A leucine on one of the target's strands sits at the heart of this site, offering a hydrophobic foothold among glycines and polar side chains. The target is an acetyltransferase-like protein from Pseudomonadota, and the binder is a nanobody. All the structures and binding effects here are predicted by computation, and none is measured.

Target sequence: MTDASTHDIAARIRHDADAGPGTQGRFSVTVDDVEAELVYGRDSAGQVTILHTGVPQAIGGRGVAGELVRAALDWVRAQGLKVHTACSYSRAWVARHPEYSSLTV

Starting nanobody: EVQLVESGGGVVQPGGSLRLSCAASGFVEEIIVMYWYRQAAGIERELIASIINNGGTYYVDSVKGRFTISRDNSENTMYLQMNSLRAEDTGLYYCASFIRAPGSKRIINYYWGQGTLVTVSS

Numbering is sequential along each chain and follows no antibody scheme. That leucine, target L51, meets binder I32 from CDR1 and F98 and I108 from CDR3, while CDR2 lies against target H84, A86 and V105. Each variant is made from the best design so far, the baseline, and compared with it.

Y58N with I108A is far inferior to the start by the score. In the baseline, binder Y58 rests on target V105, and I108 on target Q24 and L51. Both edits remove hydrophobic surface, a plausible cost, but the variant has no reliable pose to inspect.

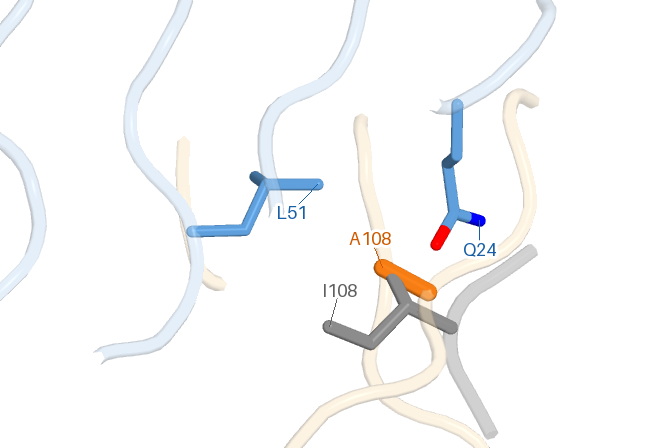
I108A is laid onto the earlier pose, with the old side chain gray, the new one orange, and target Q24 and L51 blue. In every panel, a dashed line is a polar contact in that particular model; the discussion ignores those that don't recur across predictions.

N54S with G56T, both in CDR2, is superior by the score, and both edits carry forward. The serine settles against target R91, which the asparagine only grazes, and the threonine adds light contact with target H84 and V105. Binder N53 gains a hydrogen bond to the backbone of target A86, although binder Y37 and Y110 let go of target D43. A better-seated CDR2 may outweigh those losses.

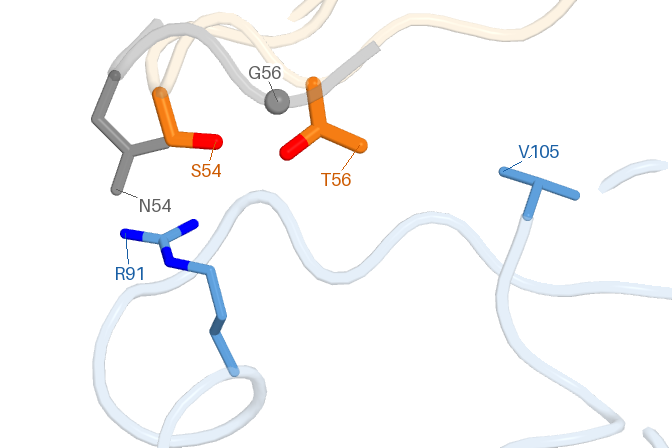
N54S and G56T are shown with target R91 and V105.

By the score, S50T with Y110S is far inferior. Baseline S50 hydrogen-bonds to target H84, and Y110 in CDR3 covers target G22. The variant cannot be placed with confidence, so crowding by the added methyl and loss of the ring both remain possible causes.

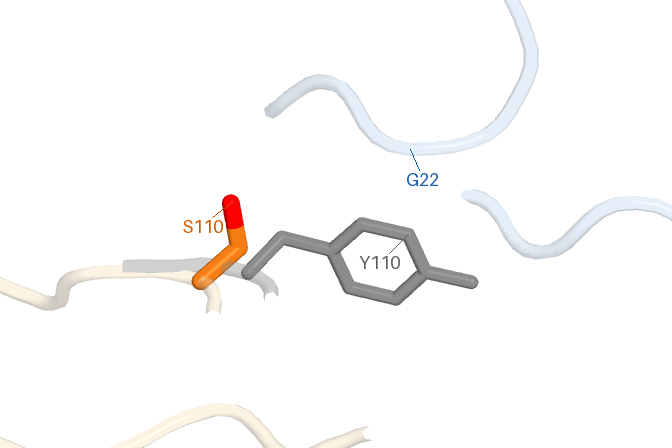
Y110S is shown beside target G22.

I52Q with Y110N is also far inferior by the score. Polar amides replace the CDR2 isoleucine lying against target H84 and A86 and the ring over target G22. No dependable pose emerges, perhaps because these patches need nonpolar cover.

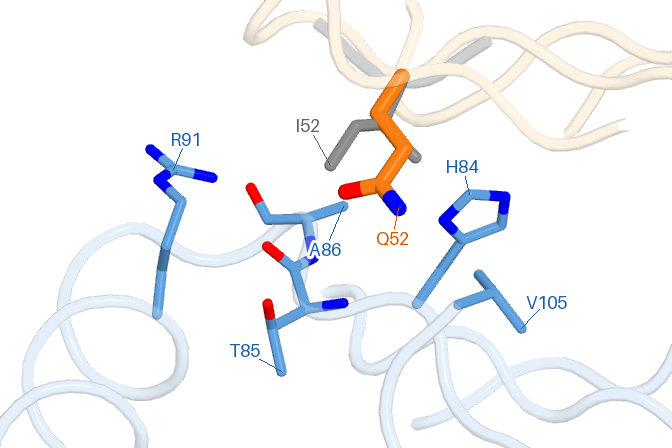
I52Q is laid onto the earlier pose among target H84, T85, A86, R91 and V105.

The CDR1 edits I32F and Y35H give a far inferior variant by the score. In the baseline, I32 touches target L51, while Y35 leans on target D43 and hydrogen-bonds to T49. Phenylalanine may be too bulky, or histidine too short to reach, but the pose is too uncertain to tell.

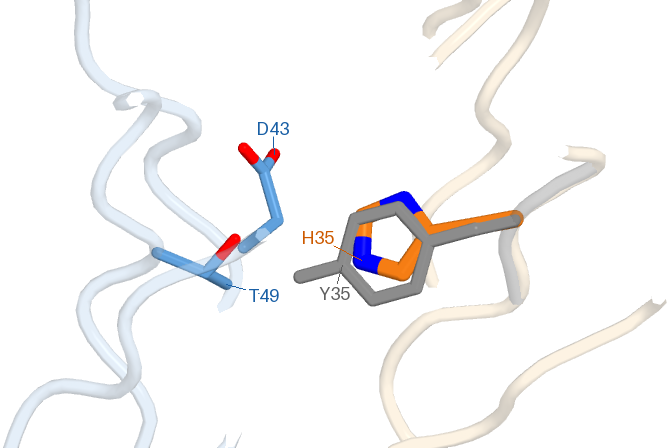
Y35H is overlaid on the earlier pose beside target D43 and T49.

S54E with F98K is far inferior by the score. Baseline S54 meets target R91, and F98 lies across target G22, Q24, G41 and L51. Glutamate could in principle pair with the arginine, but lysine puts a charge where a ring was sheltered, which is probably costly. No convincing complex is predicted.

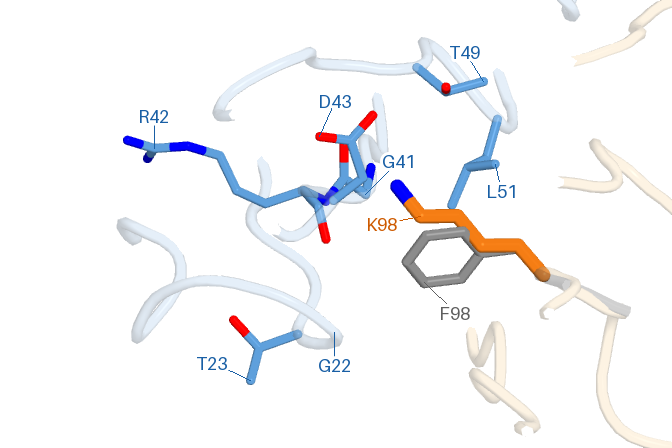
F98K is laid onto the earlier pose, with target residues including G22, G41 and L51.

F98W with K105P is far superior by the score and becomes the baseline. Tryptophan keeps the phenylalanine's partners and extends to target T23. Glycines leave the strand backbone exposed, which likely suits a broad, flat ring. Proline sits against target H52, which lysine only brushes, and may also stiffen CDR3. Binder I108 loses its packing against target Q24 but keeps their backbone hydrogen bond. Either edit, or both, could supply the gain.

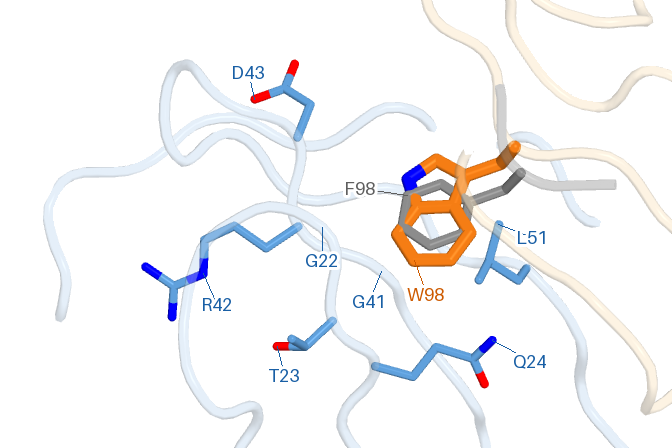
F98W is shown with target residues including G22, T23, Q24, G41 and L51.

W98F with I108F is inferior by the score. The smaller ring at 98 gives up target G22, T23 and Q24 while picking up R42, and F108 reaches target V39 and H52 as well as L51. Binder N53 and R100 lose their hydrogen bonds to the backbones of target A86 and L51, respectively, and S54 leaves target R91. Extra bulk at 108 apparently does not compensate.

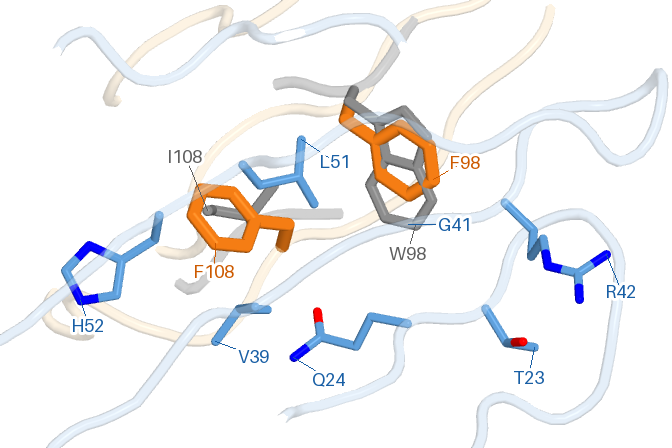
W98F and I108F appear with target residues including Q24, V39, G41, L51 and H52.

Combining I32W and W98H is far inferior by the score. The nanobody adopts a different pose, with W32 against target A17 and H98 against target W75. Both positions have left target L51, so the new contacts probably reflect a failure of the original fit.

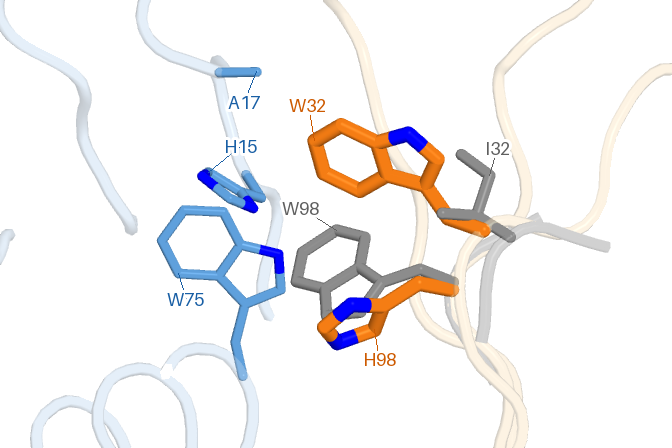
W98H and I32W are shown with target H15, A17 and W75, the old binder laid onto the variant's pose.

Y35D with Y110H comes out far inferior by the score. Both baseline tyrosines touch target D43, with Y35 also bonding to target T49 and Y110 covering G22. An aspartate near D43 could be repelled, though there is no trustworthy pose in which to check this.

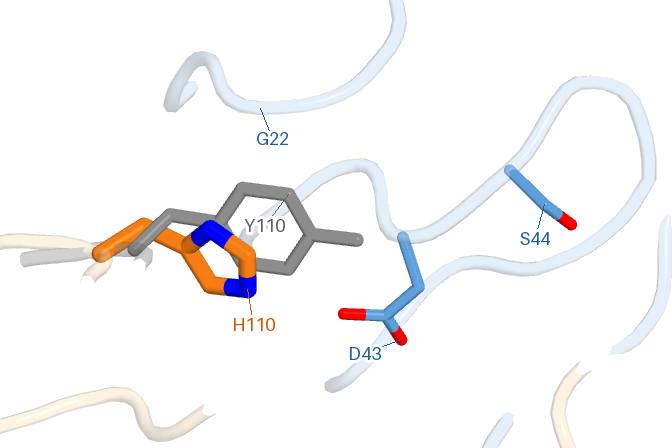
Y110H is shown with target G22, D43 and S44.

By the score, P105M with I108V is inferior. Methionine still contacts target H52, and valine keeps both the backbone bond to target Q24 and the packing on L51. The contacts do not explain the drop, though lost rigidity or a looser fit might.

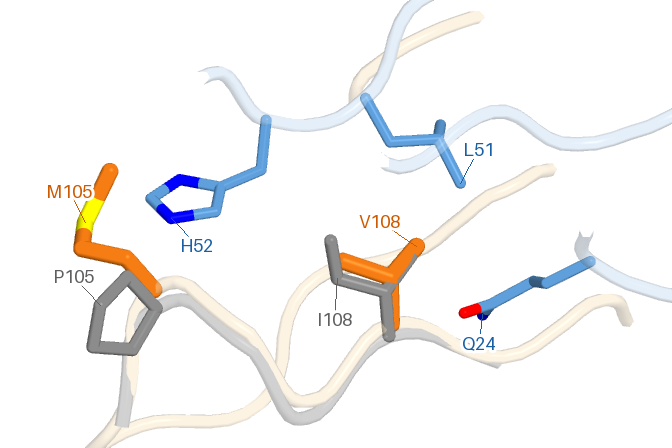
I108V and P105M appear beside target Q24, L51 and H52.

I52A with I108L is far inferior by the score. Leucine preserves the contacts with target Q24 and L51, while position 52 trades target H84 for A86. Binder N53 and R100 both lose their bonds to the target backbone, suggesting that changes in side-chain shape unsettle the surrounding loops.

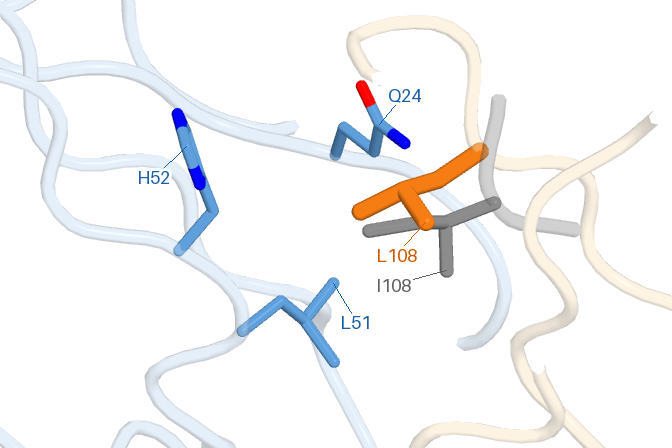
I108L is shown with target Q24, L51 and H52.

N53W with W98I proves far inferior by the score. The edits remove the amide that bonds to target A86 and the ring that spans the glycine patch. Branched isoleucine probably fits that flat surface poorly, and tryptophan may crowd CDR2, but the binding mode is unresolved.

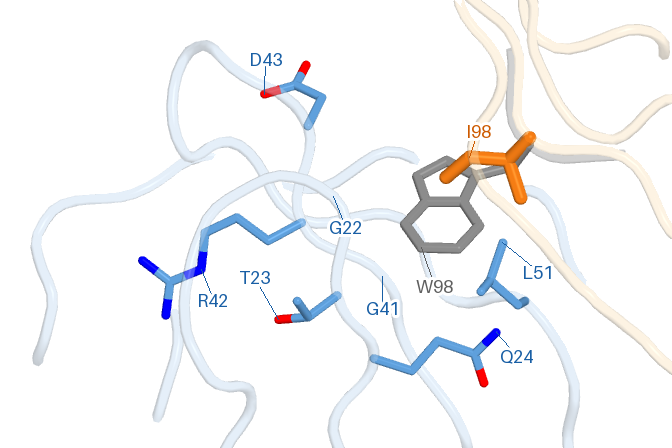
W98I is laid onto the earlier pose near target G22, T23, Q24, G41 and L51.

Pairing I52A with I108F is far inferior by the score. Alanine again shifts from target H84 to A86, and phenylalanine again adds target V39 and H52. Binder R106 gains a backbone bond to target Q24, but the N53 and R100 bonds go, as does the S54 contact with target R91. Both I52A variants fall far, which casts suspicion on the alanine without isolating it.

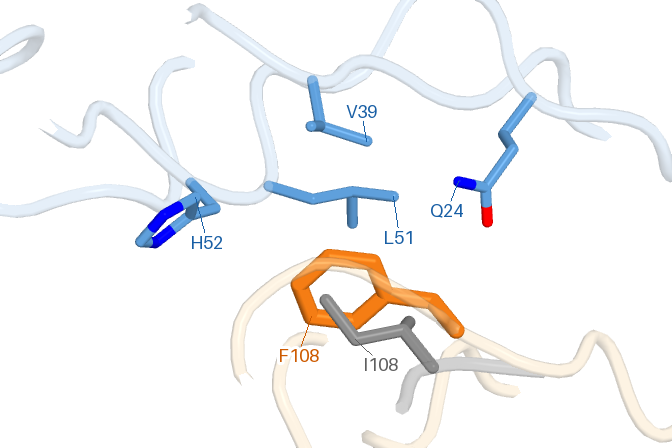
I108F is shown among target Q24, V39, L51 and H52.

N53Q with Y110P is far inferior by the score. Glutamine lengthens the side chain that reaches target A86, while proline removes the ring over target G22 and D43 and constrains the binder's backbone. Either might explain why no pose is well defined.

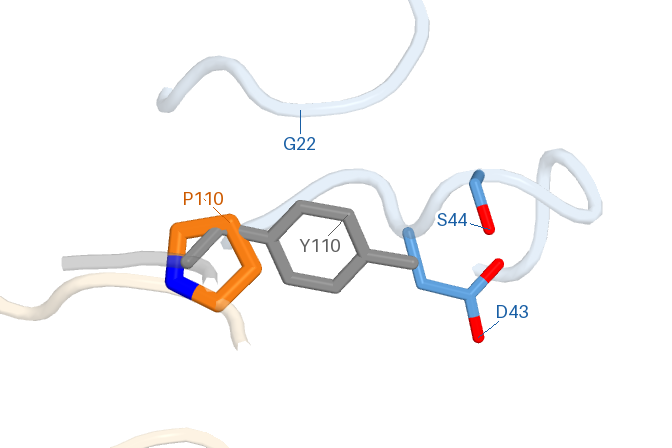
Y110P appears with target G22, D43 and S44.

The edits N53D and Y110F are together inferior by the score. Aspartate exchanges the bond to target A86 for a salt bridge with R91, and phenylalanine keeps target G22 but loses D43. Binder S54 and Y58 release target R91 and V105, while framework L47 gains target D43 and S44. Retaining the ring may be why this falls less than the other variants at 110.

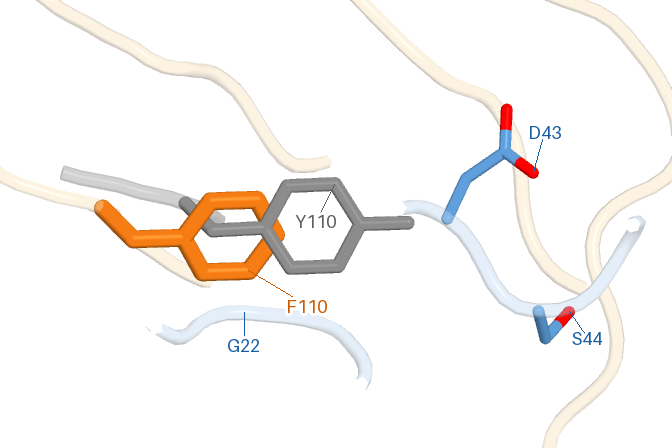
Y110F is shown beside target G22, D43 and S44.

S54D with P105R is inferior by the score. Aspartate forms a salt bridge with target R91, but arginine only skims target H52, and binder N53 and R100 lose their hydrogen bonds. The new charge pair seems insufficient to repay those losses.

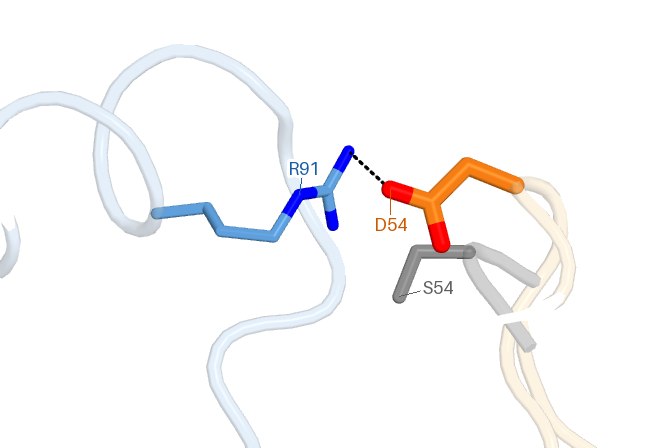
S54D is shown with target R91.

By the score, S50A with N53M is far inferior. Alanine lacks the hydroxyl that bonds to target H84, and methionine finds no lasting partner in place of target A86. Binder I52 shifts from target H84 to R91, and S54 and R100 lose their contacts. The two polar side chains plausibly help hold CDR2 in register.

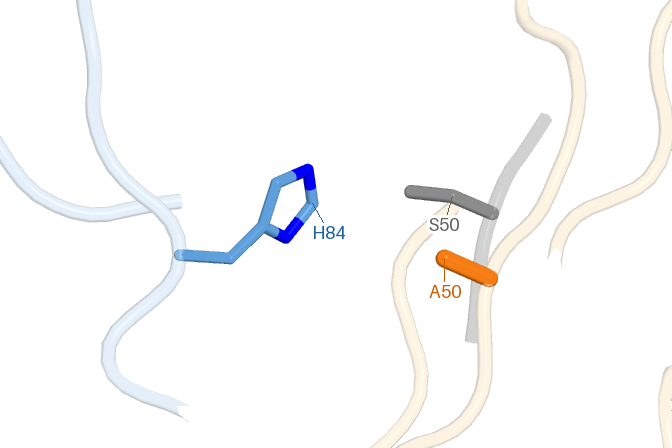
S50A is shown beside target H84.

The best design overall carries N54S, G56T, F98W and K105P. It is far superior to the start by the score, and its interface is predicted with confidence.

Final nanobody: EVQLVESGGGVVQPGGSLRLSCAASGFVEEIIVMYWYRQAAGIERELIASIINSGTTYYVDSVKGRFTISRDNSENTMYLQMNSLRAEDTGLYYCASWIRAPGSPRIINYYWGQGTLVTVSS

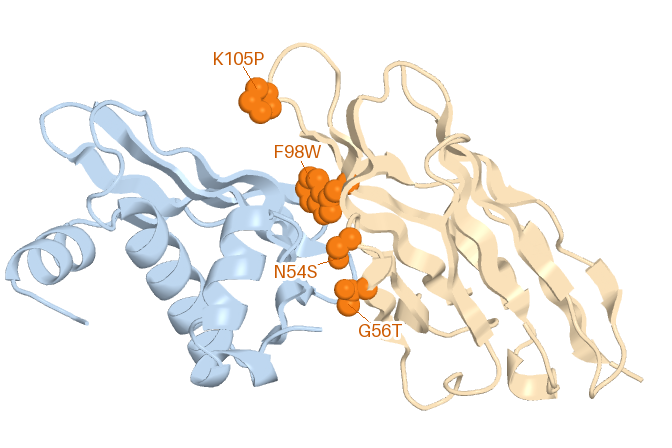
The whole final complex is shown with the target pale blue, the binder pale orange, and side chains that differ from the start as orange spheres.

The predictions favor a binder that lays a broad aromatic, W98, across the target's G22 and G41 patch and flanks target L51 with I32 and I108. Around that core they favor proline at 105 against target H52, and tyrosines at 35 and 110 beside target D43. In CDR2, the preferred arrangement is hydrophobic I52 among small, neutral polar residues: S50 bonding to target H84, N53 bonding to the backbone of A86, and S54 against R91. Binder R100 adds a hydrogen bond to the backbone of target L51, and R106 a salt bridge with target E37, though neither is varied.

Because the edits come in pairs, these single-position preferences are inferences. The predictions argue against smaller or charged residues at 98, larger rings at 32, trimming I52, reshaping I108 and replacing the interface tyrosines. They also disfavor gaining a salt bridge to target R91 at the cost of hydrogen bonds to the target's backbone.